# Side-chain changes in a minibinder against an HNH nuclease domain-containing protein

The target is an HNH nuclease domain-containing protein, and the sequence considered here may represent a single domain of it. Its binding site combines helices and loops, with several lysines lying among aliphatic and aromatic side chains.

Target sequence: MNIFVTDPSPTVSAQSLPDKHIVKMPLESCQMLAIVCSEKWGHGYGKLHKKDGTAYFTDKGAFRNHPCTIWANESNINAWWLVAHAMALCQEYTHRYGKVHSCEKAVLEAGHIIPFTLERPKSFAFAGPDEFKYDTSIDIFTAYKYYIKSKPWVSSNYLRDPSRKPSWV

Starting minibinder, 78 residues: SEEEKEKKIYKILYKAEKKVVKEKKKEGLHDEDVMDAAEEAGLKLVGDLINDEEFYKISEMVTDKIMESIEDGEDDDN

In the starting design, binder helix 2 presents E32, D33, D36 and E39 to a region that includes target K20, K24, Y147 and K151. Binder helix 3 contributes E53, Y56, E60 and D64. All structures and binding outcomes described here come from prediction, and none has been measured. Each candidate makes one change to the baseline, the best design up to that point.

## 1. Y56R

Y56R in the binder is expected to lower affinity for the target sharply. The tyrosine, on helix 3, rests against target K20, V23 and K24, whereas the arginine variant cannot be placed reliably on the target. An aromatic ring suits valine and the hydrocarbon stems of lysines; arginine probably sacrifices that fit while bringing positive charge to an already positive patch. Y56 is retained.

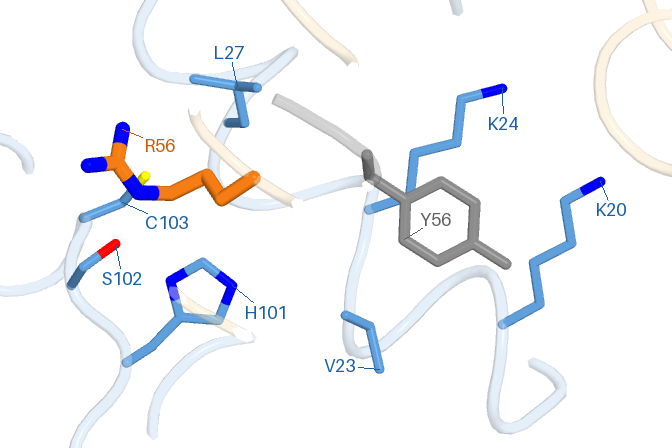
Y56R laid onto the baseline pose near target K20, V23 and K24, with the old side chain gray, the new one orange and target residues blue. Each close-up shows one of several predicted models, with close polar atoms joined by dashes; some don't hold up in repeat predictions, and the text doesn't count them.

## 2. D36F

With D36F, the binder is predicted to hold the target less firmly. D36, on helix 2, forms salt bridges with target K20, K24 and K151 and lies against W153. No dependable arrangement emerges for the variant. Phenylalanine could in principle pack with tryptophan, but it cannot balance the surrounding lysines, which is the likely cost. The baseline stands.

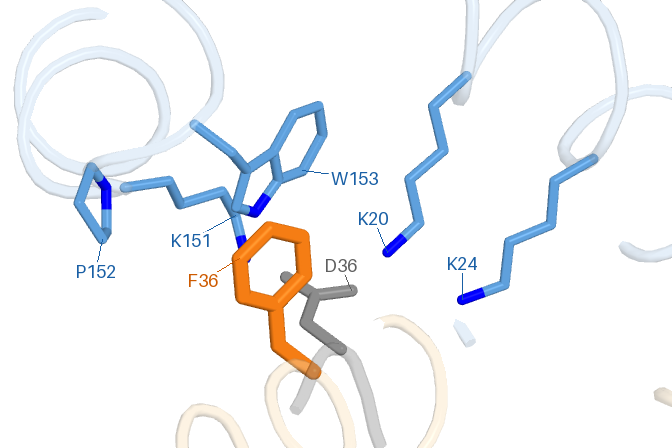
D36F superimposed on the baseline pose, among target K20, K24, K151 and W153.

## 3. E32F

The predicted effect of E32F, relative to the baseline, is a large reduction in binding. E32, on helix 2, hydrogen-bonds to target N2 and Y147 and packs against N2 and F4, although it also sits near the like-charged target E28. The variant's position on the target is uncertain. Losing the polar contacts and adding a bulky ring appear to outweigh any relief from repulsion, and the change is dropped.

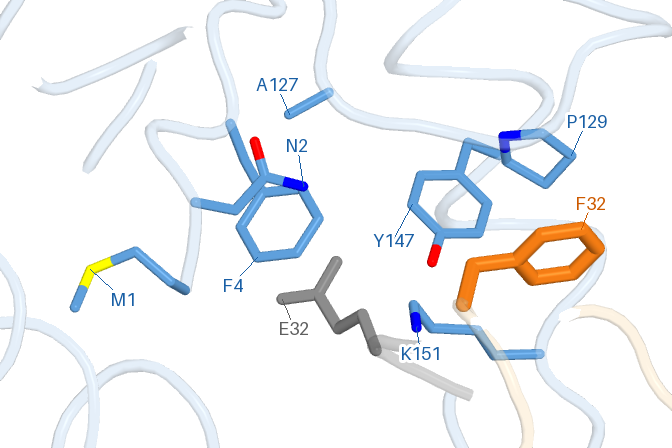
E32F overlaid on the baseline pose, beside target N2, F4, Y147 and K151.

## 4. D33L

D33L is expected to lower affinity greatly. On helix 2, D33 lies against target Y147, hydrogen-bonds to it and pairs with K151. The leucine variant yields no trustworthy model of the complex. Leucine branches much as aspartate does but can form neither polar interaction, suggesting that shape alone is insufficient here. D33 stays.

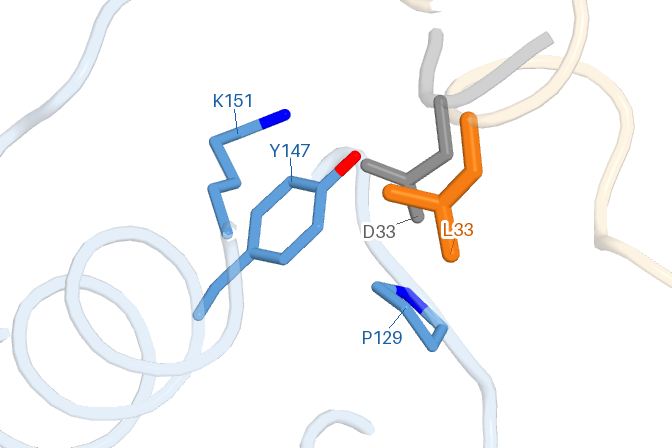
D33L placed on the baseline pose, with target P129, Y147 and K151.

## 5. E32Q

With E32Q, the binder's modelled hold on the target weakens. Glutamine keeps the length of the glutamate that reaches target N2 and Y147 and can still form hydrogen bonds, yet the variant has no well-defined placement. The penalty is smaller than for phenylalanine, which suggests that a polar side chain helps but that the negative charge also matters. The glutamate is kept.

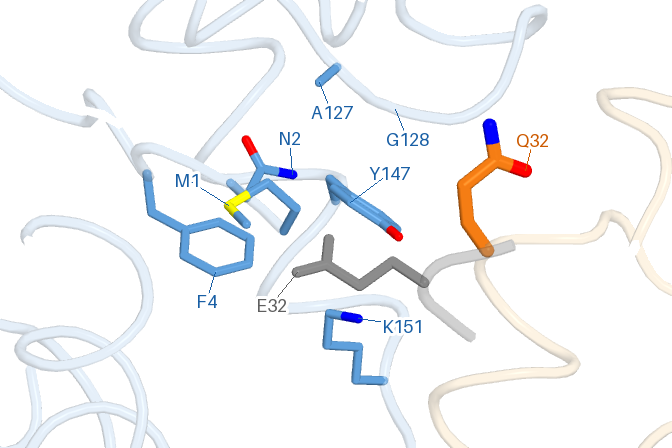
E32Q laid onto the baseline pose, near target N2, F4, Y147 and K151.

## 6. D52S

D52S does essentially nothing to predicted binding. D52, on helix 3, only grazes target V23, and serine makes similarly marginal contact with V23 and Y97. The position seems to lie at the rim of the interface, where this charge contributes little. The change is not carried forward.

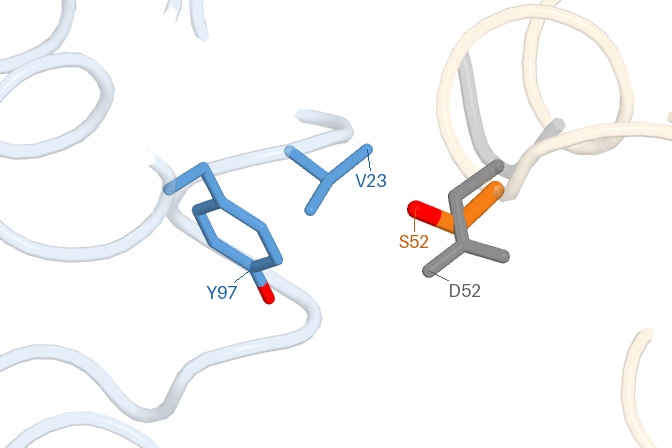
D52S beside target V23 and Y97.

## 7. Y56T

Y56T is expected to lower affinity for the target. The ring that covers target K20, V23 and K24 is removed, and the bound arrangement becomes uncertain. Threonine is probably too short to span this surface, and its β-branching is generally unfavorable in a helix. Since it adds no charge, repulsion is unlikely to be the only hazard at this position. The baseline is unchanged.

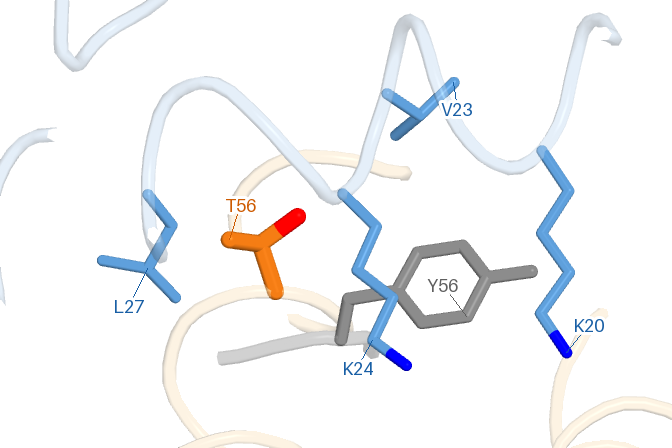
Y56T superimposed on the baseline pose, facing target K20, V23, K24 and L27.

## 8. D33W

With D33W, the binder is predicted to hold the target far less firmly. The carboxylate that engages target Y147 and K151 is again absent, and the variant cannot be positioned with confidence. The large indole may crowd the site, but the similar result with leucine points to the missing acidic group as the shared cause. Aspartate remains.

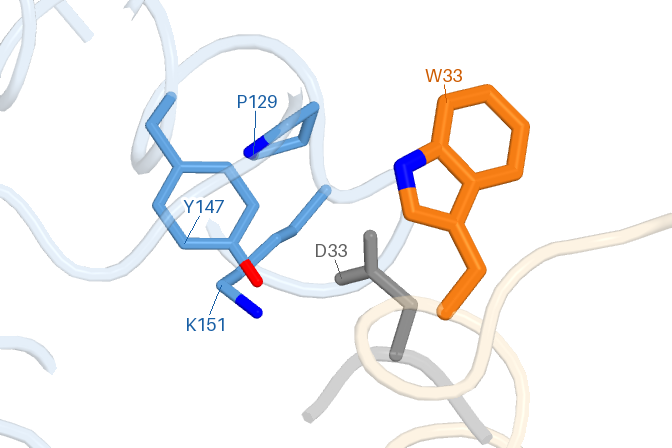
D33W overlaid on the baseline pose, next to target P129, Y147 and K151.

## 9. T63L

The predicted effect of T63L is to improve binding. Neither threonine nor leucine at this helix 3 position makes persistent contact with the target, so the contacts do not explain the gain. Leucine favors helices more than threonine does and may steady the binder's own fold. T63L enters the baseline.

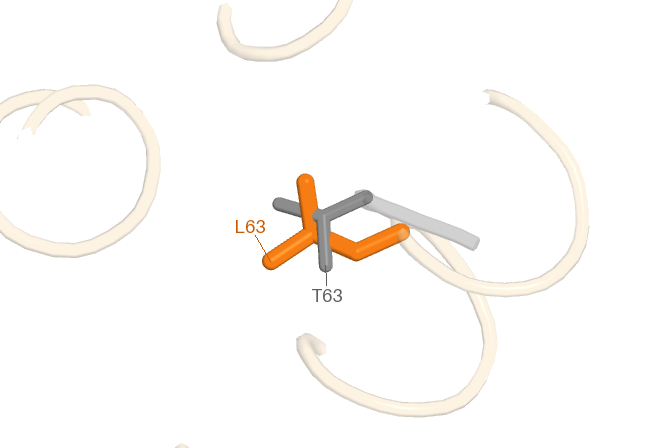
T63L in the binder, with no target residue close enough to be drawn.

## 10. E39A

E39A is expected to lower affinity markedly against the new baseline. E39, on helix 2, forms salt bridges with target K20 and K24 and packs along K24; with alanine, no reliable complex is obtained. Because alanine suits helices well, the loss probably reflects the missing charge and reach, for which neighboring binder D36 apparently cannot compensate. E39 is retained.

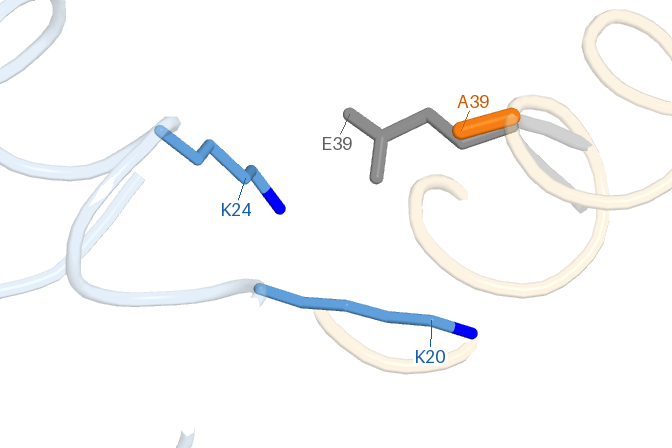
E39A with target K20 and K24.

## 11. Y56W

With Y56W, the binder's computed hold on the target is much weaker. Tryptophan still lies against target K20, V23 and K24, as tyrosine does, but binder E53 loses its packing against target H101. The larger ring may shift this part of helix 3, although so modest a difference in contacts does not fully explain the penalty. Aromatic character alone seems insufficient, and tyrosine stays.

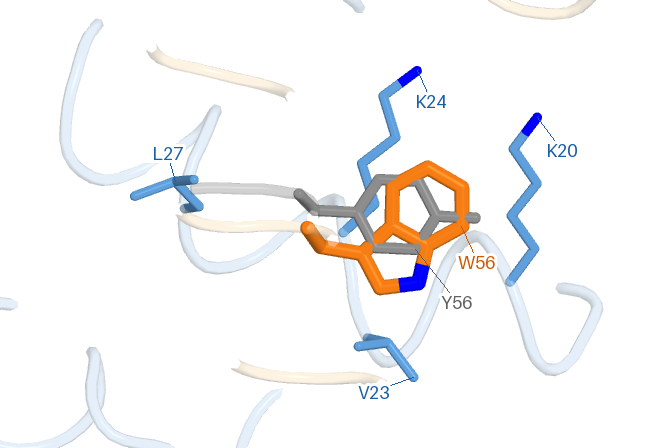
Y56W against target K20, V23, K24 and L27.

## 12. M61K

Relative to the baseline, M61K improves predicted binding. Neither side chain at this helix 3 position touches the target consistently, but its neighbors alter their contacts. Binder K57 gains a hydrogen bond to target S102, while binder E60 gains one to target Q31 and no longer sits close to target E28. The benefit is therefore probably indirect, perhaps through a small adjustment of the helix. M61K is carried forward with T63L.

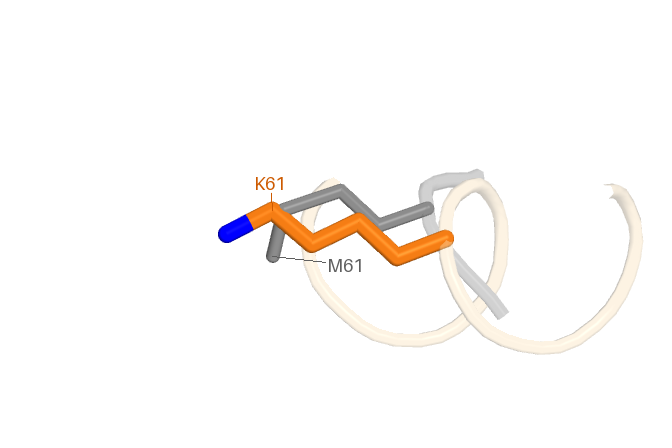
M61K in the binder, with no target residue near enough to appear.

## 13. E60V

E60V is expected to raise affinity for the target. In the baseline, E60 on helix 3 hydrogen-bonds to target Q31 and contacts F63. Valine gives up the hydrogen bond but packs against target L27, E28 and F63. A compact nonpolar group plausibly suits the leucine and phenylalanine better, and it brings no negative charge toward E28.

Helix 2 also adjusts. Binder E32 exchanges its contacts with target N2 for a hydrogen bond to the backbone of target M1, and binder M35 now packs against M1. Target E28 is no longer close to binder E32, though it now lies near binder E39. These shifts may contribute to the net gain, and E60V joins the baseline.

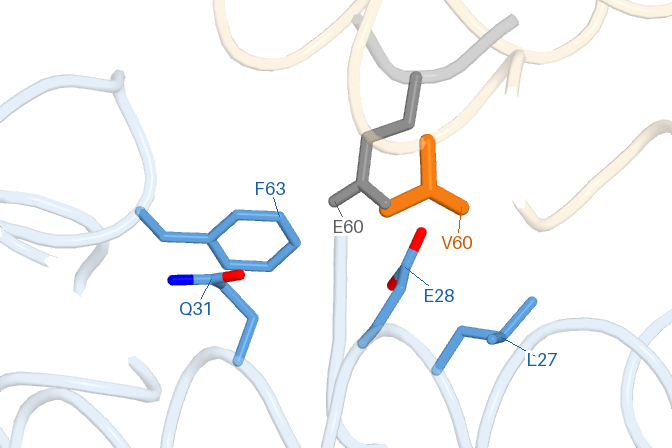
E60V among target L27, E28, Q31 and F63.

## 14. E32H

With E32H, the binder is predicted to grip the target far less firmly. E32 now hydrogen-bonds to the backbone of target M1, packs against F4 and Y147, and forms a salt bridge with K151. Histidine keeps the backbone bond and the packing, adds contact with M1 and N2, and hydrogen-bonds to Y147 and K151.

However, the salt bridge is gone, and binder D36 and E39 both lose theirs to target K20. Together with the phenylalanine and glutamine results, this suggests that charge pairing matters more here than additional contact. The change is discarded.

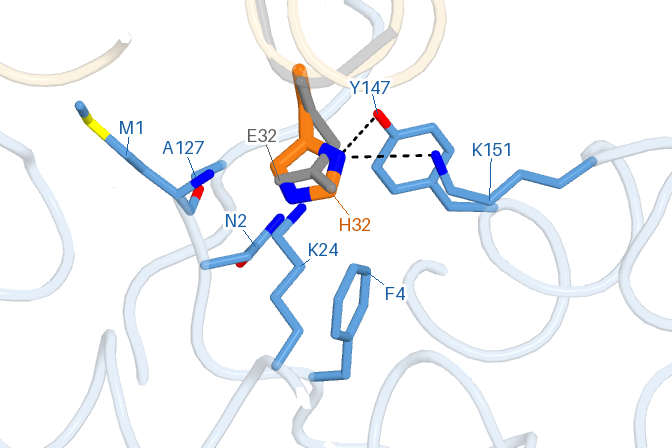
E32H surrounded by target M1, N2, F4, Y147 and K151.

## 15. D64A

The computed effect of D64A is a large reduction in binding. In the baseline, D64 on helix 3 lies against target M1, G61 and F63 and hydrogen-bonds to the backbone of A62 and F63. Alanine retains only the packing with F63. Elsewhere, binder V60 loses contact with target F63, binder M67 with target M1, and binder E68 its hydrogen bond to the backbone of target G61. The aspartate appears to anchor this whole stretch of helix, and it is kept.

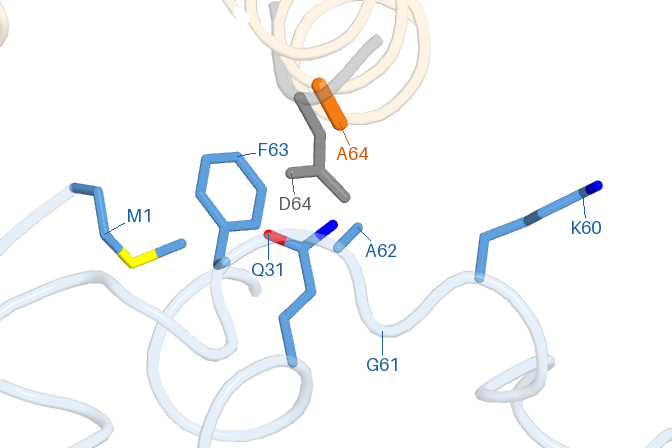
D64A near target M1, G61, A62 and F63.

## 16. Y56N

Y56N is expected to lower affinity severely. Without the tyrosine resting on target K20, V23 and K24, the binder again has no dependable placement. Asparagine is short, polar and a poor helix former, so it probably cannot replace the ring's broad packing surface. The baseline stands.

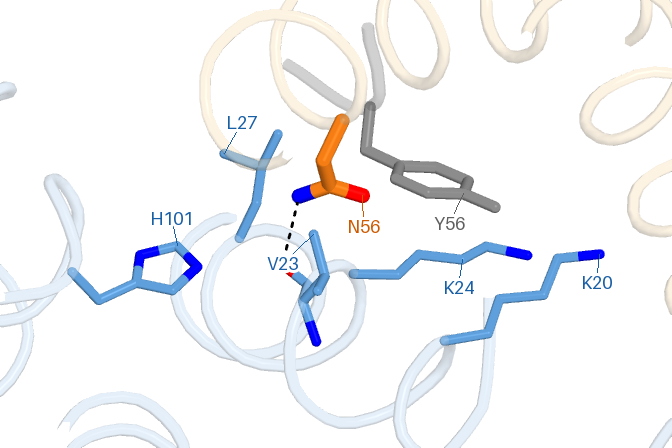
Y56N laid onto the baseline pose, with target K20, V23, K24 and L27.

## The preferred design and what the target favors

The best design overall is E60V/M61K/T63L. It is predicted to bind far better than the starting design, and its interface is modelled with confidence.

Final sequence: SEEEKEKKIYKILYKAEKKVVKEKKKEGLHDEDVMDAAEEAGLKLVGDLINDEEFYKISVKVLDKIMESIEDGEDDDN

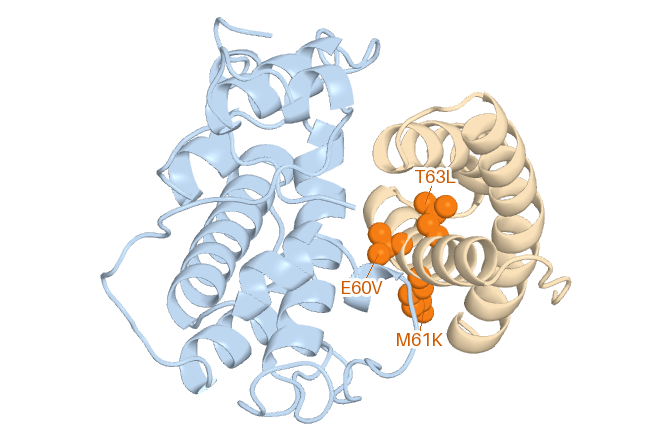
The whole final complex, with the target pale blue, the binder pale orange and the E60V/M61K/T63L side chains as orange spheres.

The predictions favor an acidic face on binder helix 2. In the final model, binder E32 and D33 pair with target K151, binder D36 with target K20 and K151, and binder E39 with target K20 and K24. Every replacement tried at these positions weakens predicted binding, including the conservative glutamine at 32.

On binder helix 3, the preferences are more varied: tyrosine at 56 over target K20, V23 and K24, a compact nonpolar residue such as valine at 60 against target L27 and F63, and aspartate at 64 to engage the backbone of target A62 and F63. Lysine at 61 and leucine at 63 are also favored, apparently indirectly, even though binder K61 ends up near the like-charged target K50. Binder H30, M35, E53, K57, M67 and E68 make further contacts, but their importance is untested.

The predictions therefore argue against trading the helix 2 carboxylates for bulk or neutral hydrogen bonding, trimming D64 to alanine, or leaving glutamate at 60. They likewise disfavor replacing Y56 with a positive, smaller or larger side chain.